Tuning a minibinder against an abalone C-type lectin domain

The target is a C-type lectin domain family 4 member E-like protein from Haliotis, the abalone; the sequence used may be just one domain of it.

Target sequence: MRLENALTKCTGHDAPPTTTTTLAPTTTAALTTTKKPACPVGYKWFQDHCYLFATTKANWLTARENCLTLNADLVSINTWDEDDFLLNEIEQHYTTRRRDSYYIGMVYDEGEYFWMDDTVVDYRNWGQREPNCMDMECKAYISEYLGFKWADARATYDRFYICERDMYKRHVD

The starting design is a helical minibinder of 63 residues: MEMSLKDMWEFGEHLASEAFDIDIDKSDELARLLAQFWEALDESEEEARRIFREMQRIAKEVQ

Predicted structure:
Amino acid sequence: MRLENALTKCTGHDAPPTTTTTLAPTTTAALTTTKKPACPVGYKWFQDHCYLFATTKANWLTARENCLTLNADLVSINTWDEDDFLLNEIEQHYTTRRRDSYYIGMVYDEGEYFWMDDTVVDYRNWGQREPNCMDMECKAYISEYLGFKWADARATYDRFYICERDMYKRHVD
Amino acid sequence: MEMSLKDMWEFGEHLASEAFDIDIDKSDELARLLAQFWEALDESEEEARRIFREMQRIAKEVQ
Repeated sequence: MRLENALTKCTGHDAPPTTTTTLAPTTTAALTTTKKPACPVGYKWFQDHCYLFATTKANWLTARENCLTLNADLVSINTWDEDDFLLNEIEQHYTTRRRDSYYIGMVYDEGEYFWMDDTVVDYRNWGQREPNCMDMECKAYISEYLGFKWADARATYDRFYICERDMYKRHVD
Repeated sequence: MEMSLKDMWEFGEHLASEAFDIDIDKSDELARLLAQFWEALDESEEEARRIFREMQRIAKEVQ
């Protein structure tokens, strides 16, 4: 798994994007200089999150484990703007990588779908007739064949996938 | 035992995806047929199944 090497490229040693320059003799400098984490190499920024578009296919469980190993999880798509960002990124890979299908972090359990990161399922982009799997093994994915809308399936096939990492926990501070 | 219409659609996606790296013209044809399959579900399950059989025939030509 070579992604680990890319992600360990000294994220704790990113020399350039550290803090704003402060001559901070004052006691408040530490509180005013919030470190802005940079996305690891290969990730894309959007709204305080970093996204990795996998270049290999995996089944859903393996895809999720790969994301977790990278301190991420399968993507949660919470807003139209986030969905639009993902679509644009997928399309940018069109000529050099397959536009195909991408597992996302939504699963079915006991009558409803939920995001793996526990965010509310409010925004939805299901394709026509989707979701239609209705089984505890059903997993959601973005399908080029539905115009990049969502479908669900028993995750029988390997697909690409998208990891999302929250690089900036605003509410913690 | 019998493949459901949903299973046929998902397998059709797989066929189009697998063809992409081998024969992109056949992959595009499979994608077009998959769209027709999806629309046929509104009209006739029999027609959808016919389209799926055509997709399988095309996919064999990719192999």

The target's site combines strand residues Tyr141, Ser143, Asp152 and Ala153 with loops carrying Lys57, Arg98 to Asp100, Gln128 to Glu130, Asn132, Tyr145, Leu146, Tyr157 and Arg159. The binder meets it with its first and second helices. Below, residues numbered 42 or lower are the binder's, and those from 57 up are the target's.

All structures and binding outcomes here come from computation, not from measurement. Each round modifies the baseline, meaning the best design so far, and is compared with it.

Round 1 is Glu13Phe, in the first helix. Glu13 hydrogen bonds to the target's Tyr141 and Ser143, lies against Tyr141 and Tyr145, and forms a salt bridge with Arg159. The result is a large predicted loss, with no reliable pose. A phenyl ring offers neither charge nor hydrogen bond acceptors, which probably leaves those polar partners unsatisfied.

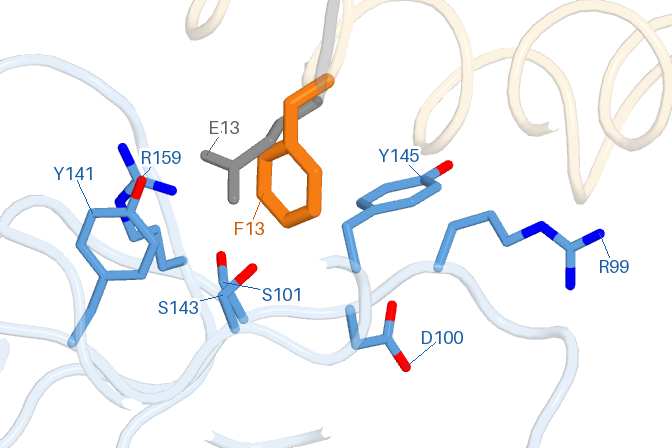
Glu13Phe near target Tyr141, Ser143, Tyr145 and Arg159, with the old side chain gray, the new one orange and target residues blue. In every panel, a dashed line is a polar contact in that particular model; the text follows the consensus of the predictions, so the two can differ.

Round 2 tries Glu13Asp/Leu34Met, altering the same glutamate and a second-helix leucine that rests on the target's Tyr145. Computed binding goes down sharply, and the binder's placement becomes uncertain. Aspartate keeps the charge but is a carbon shorter, so reach may matter, though the methionine could also be responsible.

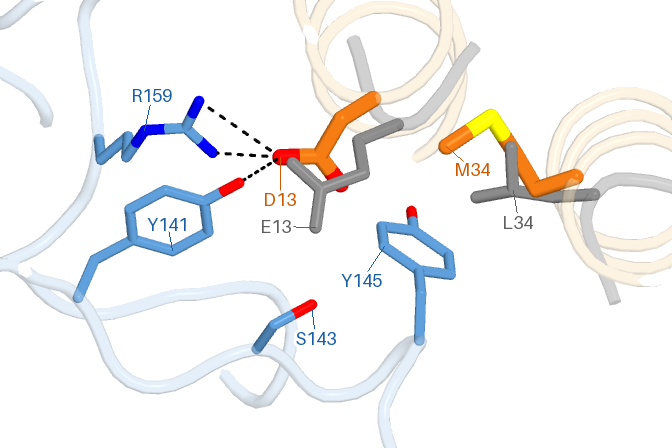
Glu13Asp/Leu34Met with target Tyr141, Ser143, Tyr145 and Arg159.

Round 3 makes Phe11Leu/Leu41Asn. In the first helix Phe11 leans on the target's Tyr157, and in the second Leu41 leans on Arg129. The variant is about level by the score, so the baseline stays. Both new side chains only graze their partners, while Ser17 trades its hydrogen bond with Lys57 for one with Tyr145, and Ala31 reaches Arg99. The weakened contacts may be peripheral, or the new ones may compensate.

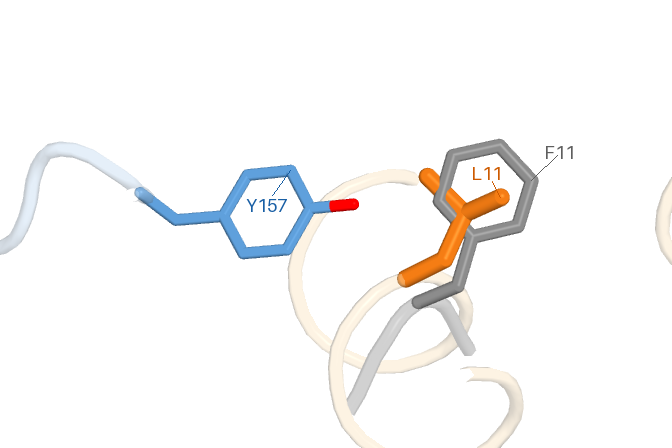
Phe11Leu beside target Tyr157.

Round 4 is His14Phe, at another first-helix residue lying against the target's Tyr157. It underperforms in silico and yields no dependable pose. The imidazole's polarity or smaller size may matter, but the contacts don't settle it.

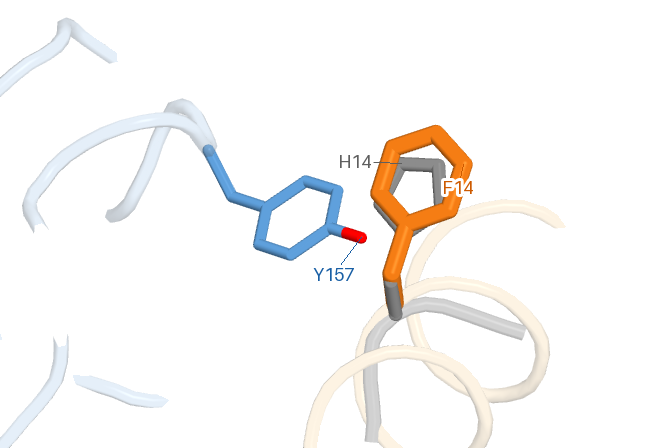
His14Phe beside target Tyr157.

Round 5 combines Glu13Thr/Asp42Asn. Each old residue makes a salt bridge to the target, Glu13 with Arg159 and the second helix's Asp42 with Arg129. The pair is strongly disfavored by the calculation, and no convincing complex emerges. Both negative charges are gone, and threonine is likely too short for the Glu13 hydrogen bonds, but the effects can't be separated.

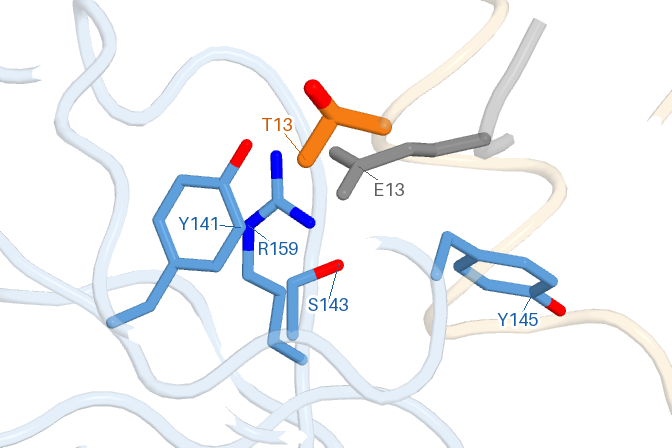
Glu13Thr, with the variant laid onto the earlier design's pose, near target Tyr141, Ser143, Tyr145 and Arg159.

Round 6 is Lys6His/Glu10Lys, a turn apart on the first helix. Lys6 pairs with the target's Glu130 and hydrogen bonds to Asn132 and the Asp152 backbone, while Glu10 rests on Ala153 and Tyr157. Computed binding goes up, and this becomes the baseline. Lys10 takes over the old lysine's polar contacts, adds a salt bridge to Asp152 and touches Ala153. His6 hydrogen bonds to Asn132 and lies against Arg129, although Trp38 loses its backbone hydrogen bond to that arginine. A positive charge seems better placed at position 10, where it reaches both acids.

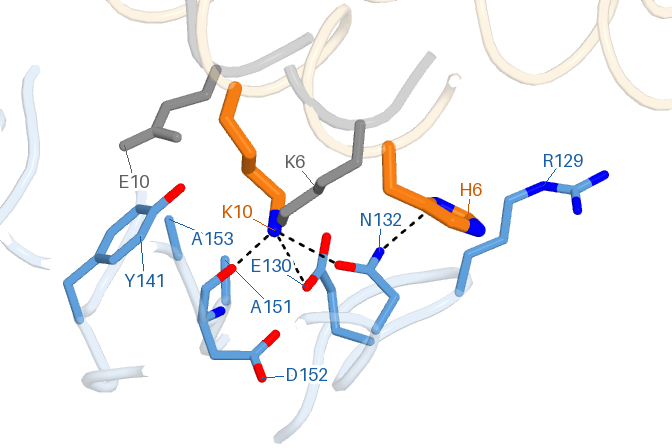
Lys6His/Glu10Lys among target Arg129, Glu130, Asn132, Asp152 and Ala153.

Round 7 tests Leu41Phe, at the leucine touching the target's Arg129. This is far inferior by the score. The ring still contacts Arg129, but Ser17 loses its backbone hydrogen bond to Tyr145. In these surroundings the extra bulk may shift the binder slightly, though the local contacts don't explain so large a drop.

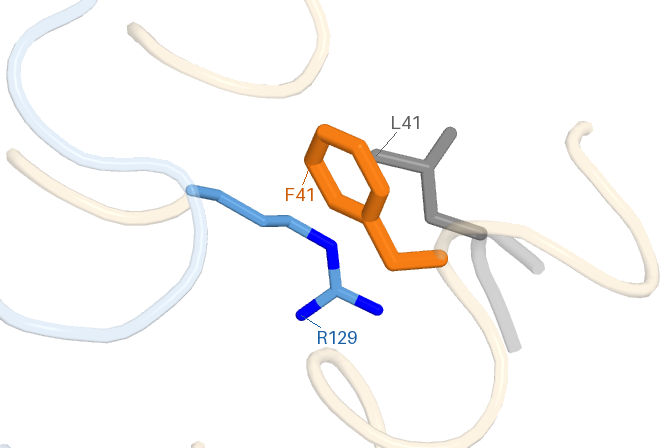
Leu41Phe beside target Arg129.

Round 8 is Trp9Val. This first-helix tryptophan lies against the target's Tyr145 and Leu146. The change brings a large predicted loss. Valine makes no lasting contact with the target, so it is presumably too small to cover this hydrophobic patch.

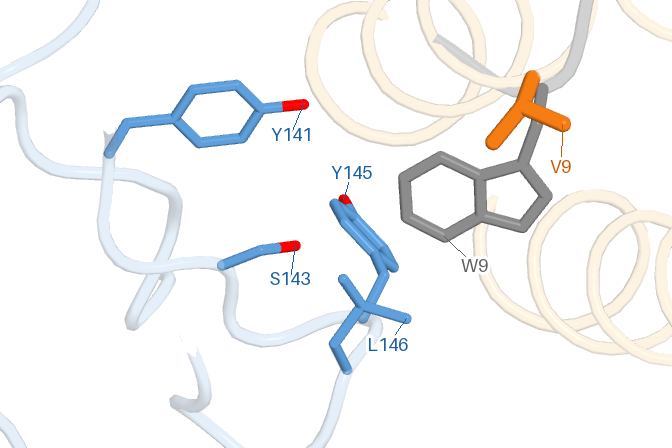
Trp9Val near target Tyr141, Ser143, Tyr145 and Leu146.

In round 9, Asp42Glu lengthens the acid that pairs with the target's Arg129. Computed binding is essentially unchanged, and Asp42 stays. Glu42 touches the arginine without a salt bridge. Trp38 regains its backbone hydrogen bond and reaches Leu146, while Ala31 loses Tyr145 and Leu41 loses Arg129. These shifts may roughly cancel.

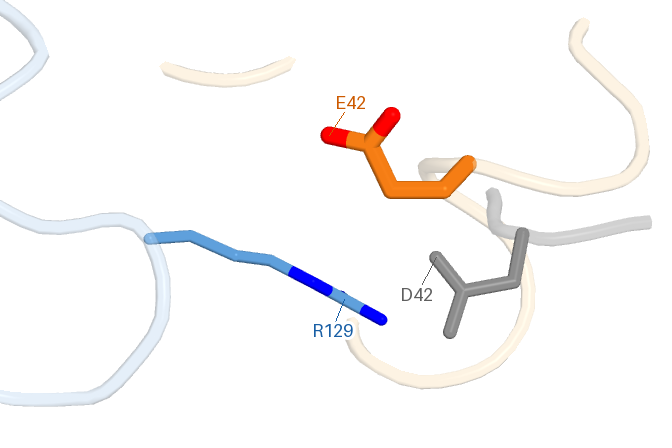
Asp42Glu beside target Arg129.

Round 10 makes Lys10Met/Ala16Val. Lys10 bridges the target's Glu130 and Asp152, and Ala16, in the first helix, sits against Tyr145. The variant underperforms badly in silico, with no trustworthy pose. Methionine has roughly lysine's length without its charge, and valine may crowd the tyrosine; either could account for the result.

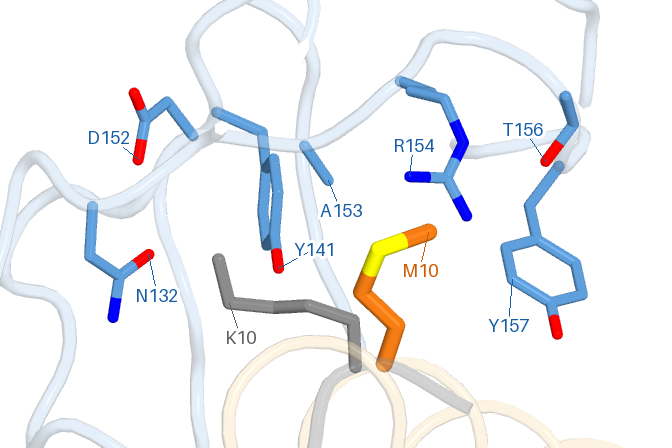
Lys10Met near target Asn132, Asp152, Ala153 and Tyr157.

Round 11 is Phe11Ile/Ile24Leu. Phe11 contacts the target's Tyr157, while Ile24, in the second helix, only brushes Arg97. The calculation disfavors the pair. Ile11 hardly reaches Tyr157, and Leu24 remains marginal. Leucine at position 11 gave up the same contact with no net penalty in round 3, so the contacts alone don't explain this one.

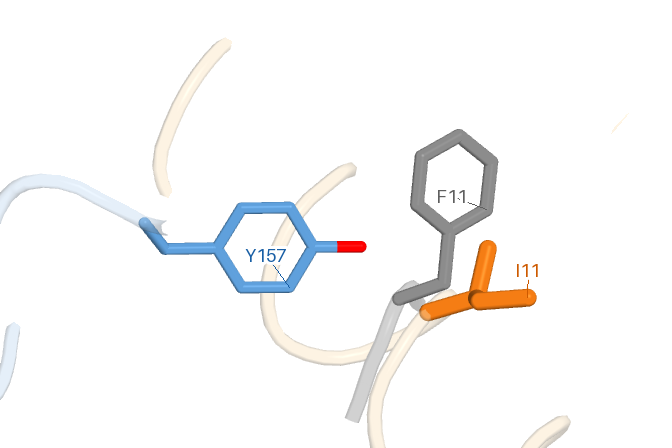
Phe11Ile beside target Tyr157.

Round 12 tries Ser17Asp/Phe20Tyr, late in the first helix. Ser17 hydrogen bonds to the target's Lys57 and Asp100 and makes a backbone hydrogen bond with Tyr145; Phe20 lies on Arg97 and Arg98. The outcome is a predicted loss. Tyr20 keeps the arginine contacts and adds a hydrogen bond to the Thr96 backbone, but Asp17 loses the serine's bonds and sits close to Asp100. Elsewhere, Ala16 loses Tyr145 and Trp38 gains Leu146. Repulsion between the aspartates is a plausible cause, though it isn't tested alone.

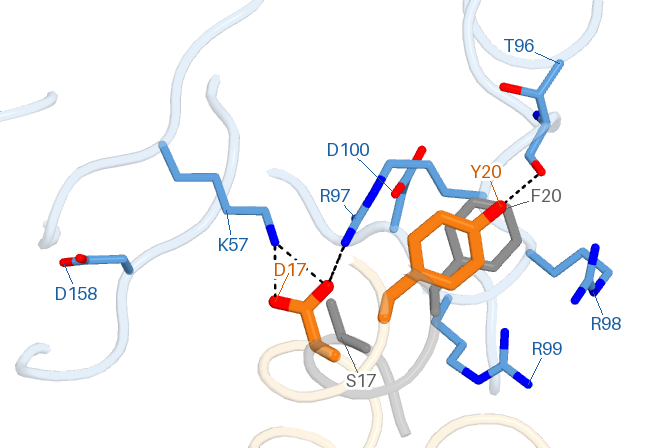
Ser17Asp/Phe20Tyr with target Lys57, Thr96, Arg97, Arg98 and Asp100.

Round 13 is Trp38Asn, replacing a second-helix ring that rests on the target's Gln128 and Arg129. The variant is superior by the score and becomes the baseline. Asn38 gives up that packing and restores a backbone hydrogen bond with Arg129. A small polar residue may let the helix sit more comfortably against this polar loop.

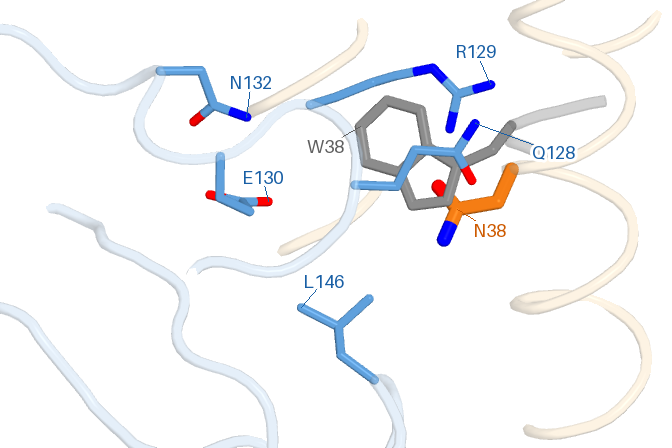
Trp38Asn near target Gln128, Arg129, Glu130 and Leu146.

Round 14 makes Ala31Leu, where the second helix touches the target's Arg99 and Tyr145. Computed binding goes down steeply. Leucine keeps the Tyr145 contact but not the Arg99 one, and the binder's Asp28 loses a salt bridge to Arg99. The gap probably has little room beyond a methyl group.

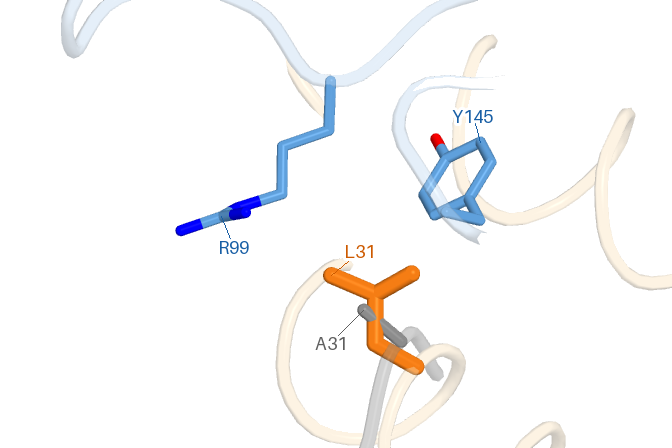
Ala31Leu with target Arg99 and Tyr145.

Round 15 is Trp9Ile, again at the ring covering the target's Tyr145 and Leu146. It is heavily disfavored by the calculation, and the pose is unresolved. Together with valine, this suggests that a small branched hydrophobe cannot replace the broad face of an indole.

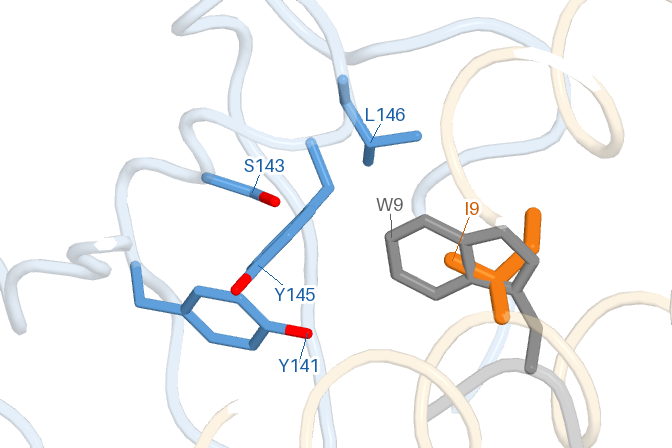
Trp9Ile near target Tyr141, Ser143, Tyr145 and Leu146.

Round 16 combines Lys10Glu/Glu13Val. Lys10 pairs with the target's Glu130 and Asp152, and Glu13 engages Tyr141, Ser143 and Arg159. The design is far inferior by the score and finds no credible pose. One change puts an acid near acids and the other removes a polar anchor, so both likely hurt.

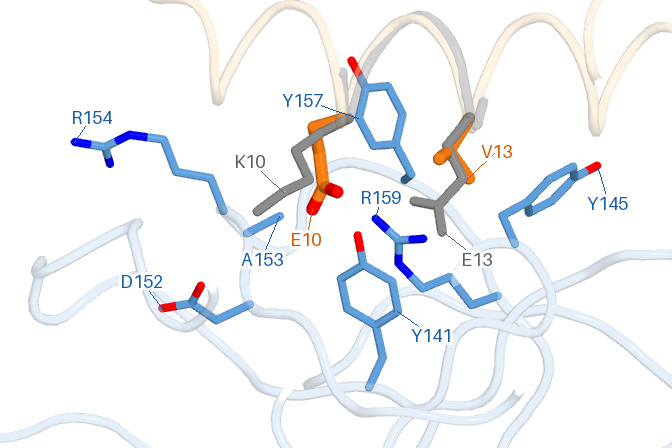
Lys10Glu/Glu13Val, with the variant laid onto the earlier design's pose, near target Tyr141, Asp152, Ala153 and Arg159.

Round 17 takes Lys10Glu alone, reversing the charge that faces the target's Glu130 and Asp152. There is a large predicted loss. Glu10 merely rests on Ala153 and Tyr157, as in the starting design, and His6 loses touch with Arg129. This isolates the importance of Lys10: with histidine at position 6, no lysine is left there to serve the acidic patch.

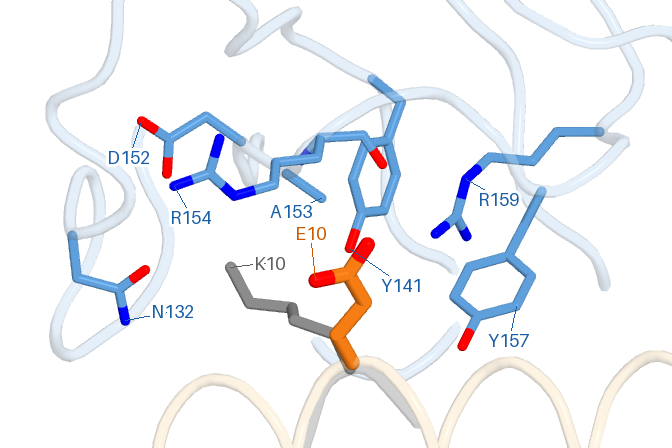
Lys10Glu near target Asn132, Asp152, Ala153 and Tyr157.

Round 18 is Phe20Tyr/Ala31Tyr. Phe20 lies on the target's Arg97 and Arg98, and Ala31 on Arg99 and Tyr145. It underperforms in silico by a wide margin. Both tyrosines keep those contacts, and Tyr31 adds a hydrogen bond to the Arg99 backbone. However, Glu13, Ala16 and Ser17 all lose contacts with Tyr145. Given the leucine result, bulk at position 31 is the likelier cause, perhaps prying the first helix away from that ring.

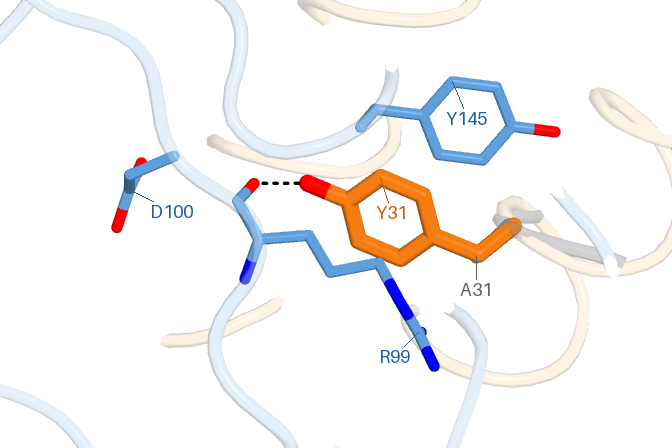
Ala31Tyr, with the old binder laid onto the new pose, near target Arg99, Asp100 and Tyr145.

Round 19 makes Phe20Asn/Leu41Phe. Phe20 rests on the target's Arg97 and Arg98, and Leu41 on Arg129. The pair is favored by the calculation and is kept. Asn20 stays against Arg98, makes a backbone hydrogen bond with it, and hydrogen bonds to the Arg99 backbone and to Asp100. Ile24 now reaches Arg98, and Phe41 lies on Arg129. The new polar network is an appealing explanation, but neither change is isolated on this baseline. Leu41Phe was a large predicted loss in round 7, so its effect may depend on context, perhaps on the room left by Trp38Asn.

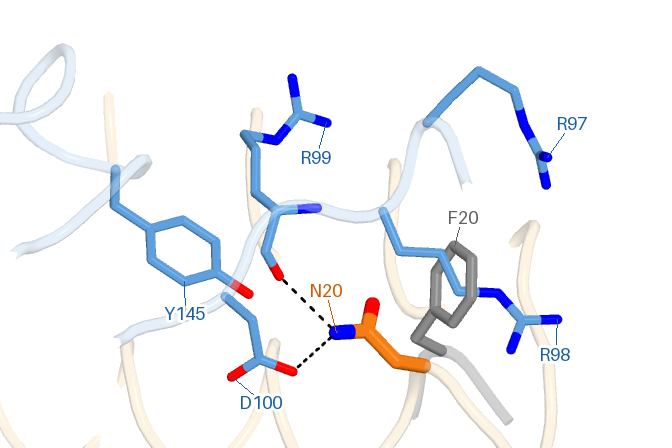
Phe20Asn near target Arg97, Arg98, Arg99, Asp100 and Tyr145.

That design is the best overall. It carries Lys6His/Glu10Lys/Phe20Asn/Trp38Asn/Leu41Phe, is far superior to the start by the score, and has a confidently predicted interface, in which Asn38 makes a further hydrogen bond to Arg129.

Final sequence: MEMSLHDMWKFGEHLASEANDIDIDKSDELARLLAQFNEAFDESEEEARRIFREMQRIAKEVQ

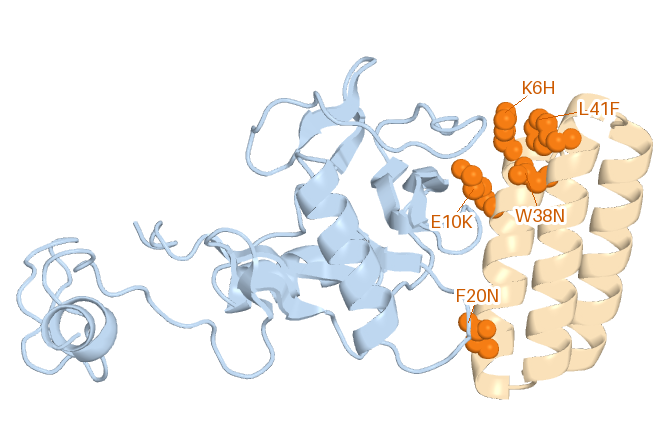
The whole final complex, with the target pale blue, the binder pale orange and the side chains that differ from the start as orange spheres.

For this target, the predictions favor an interface carried by binder positions 9, 10 and 13: tryptophan over the target's Tyr145 and Leu146, lysine between Glu130 and Asp152, and glutamate reaching Tyr141, Ser143 and Arg159. Around Tyr145 they favor a close fit, with alanine at 31 and, less certainly, Ala16, Ser17 and Leu34 left alone. Histidine is preferred to phenylalanine at 14.

Against the arginine-bearing loops, they favor small hydrogen bonding residues, with asparagine at 38 and probably at 20. His6 and Phe41 are supported only in combination with other changes, and either acid serves at 42. The things to avoid are shrinking Trp9, replacing Glu13, adding bulk at 31, and placing an acid at 10 or, probably, at 17, where it faces the target's own negative charges.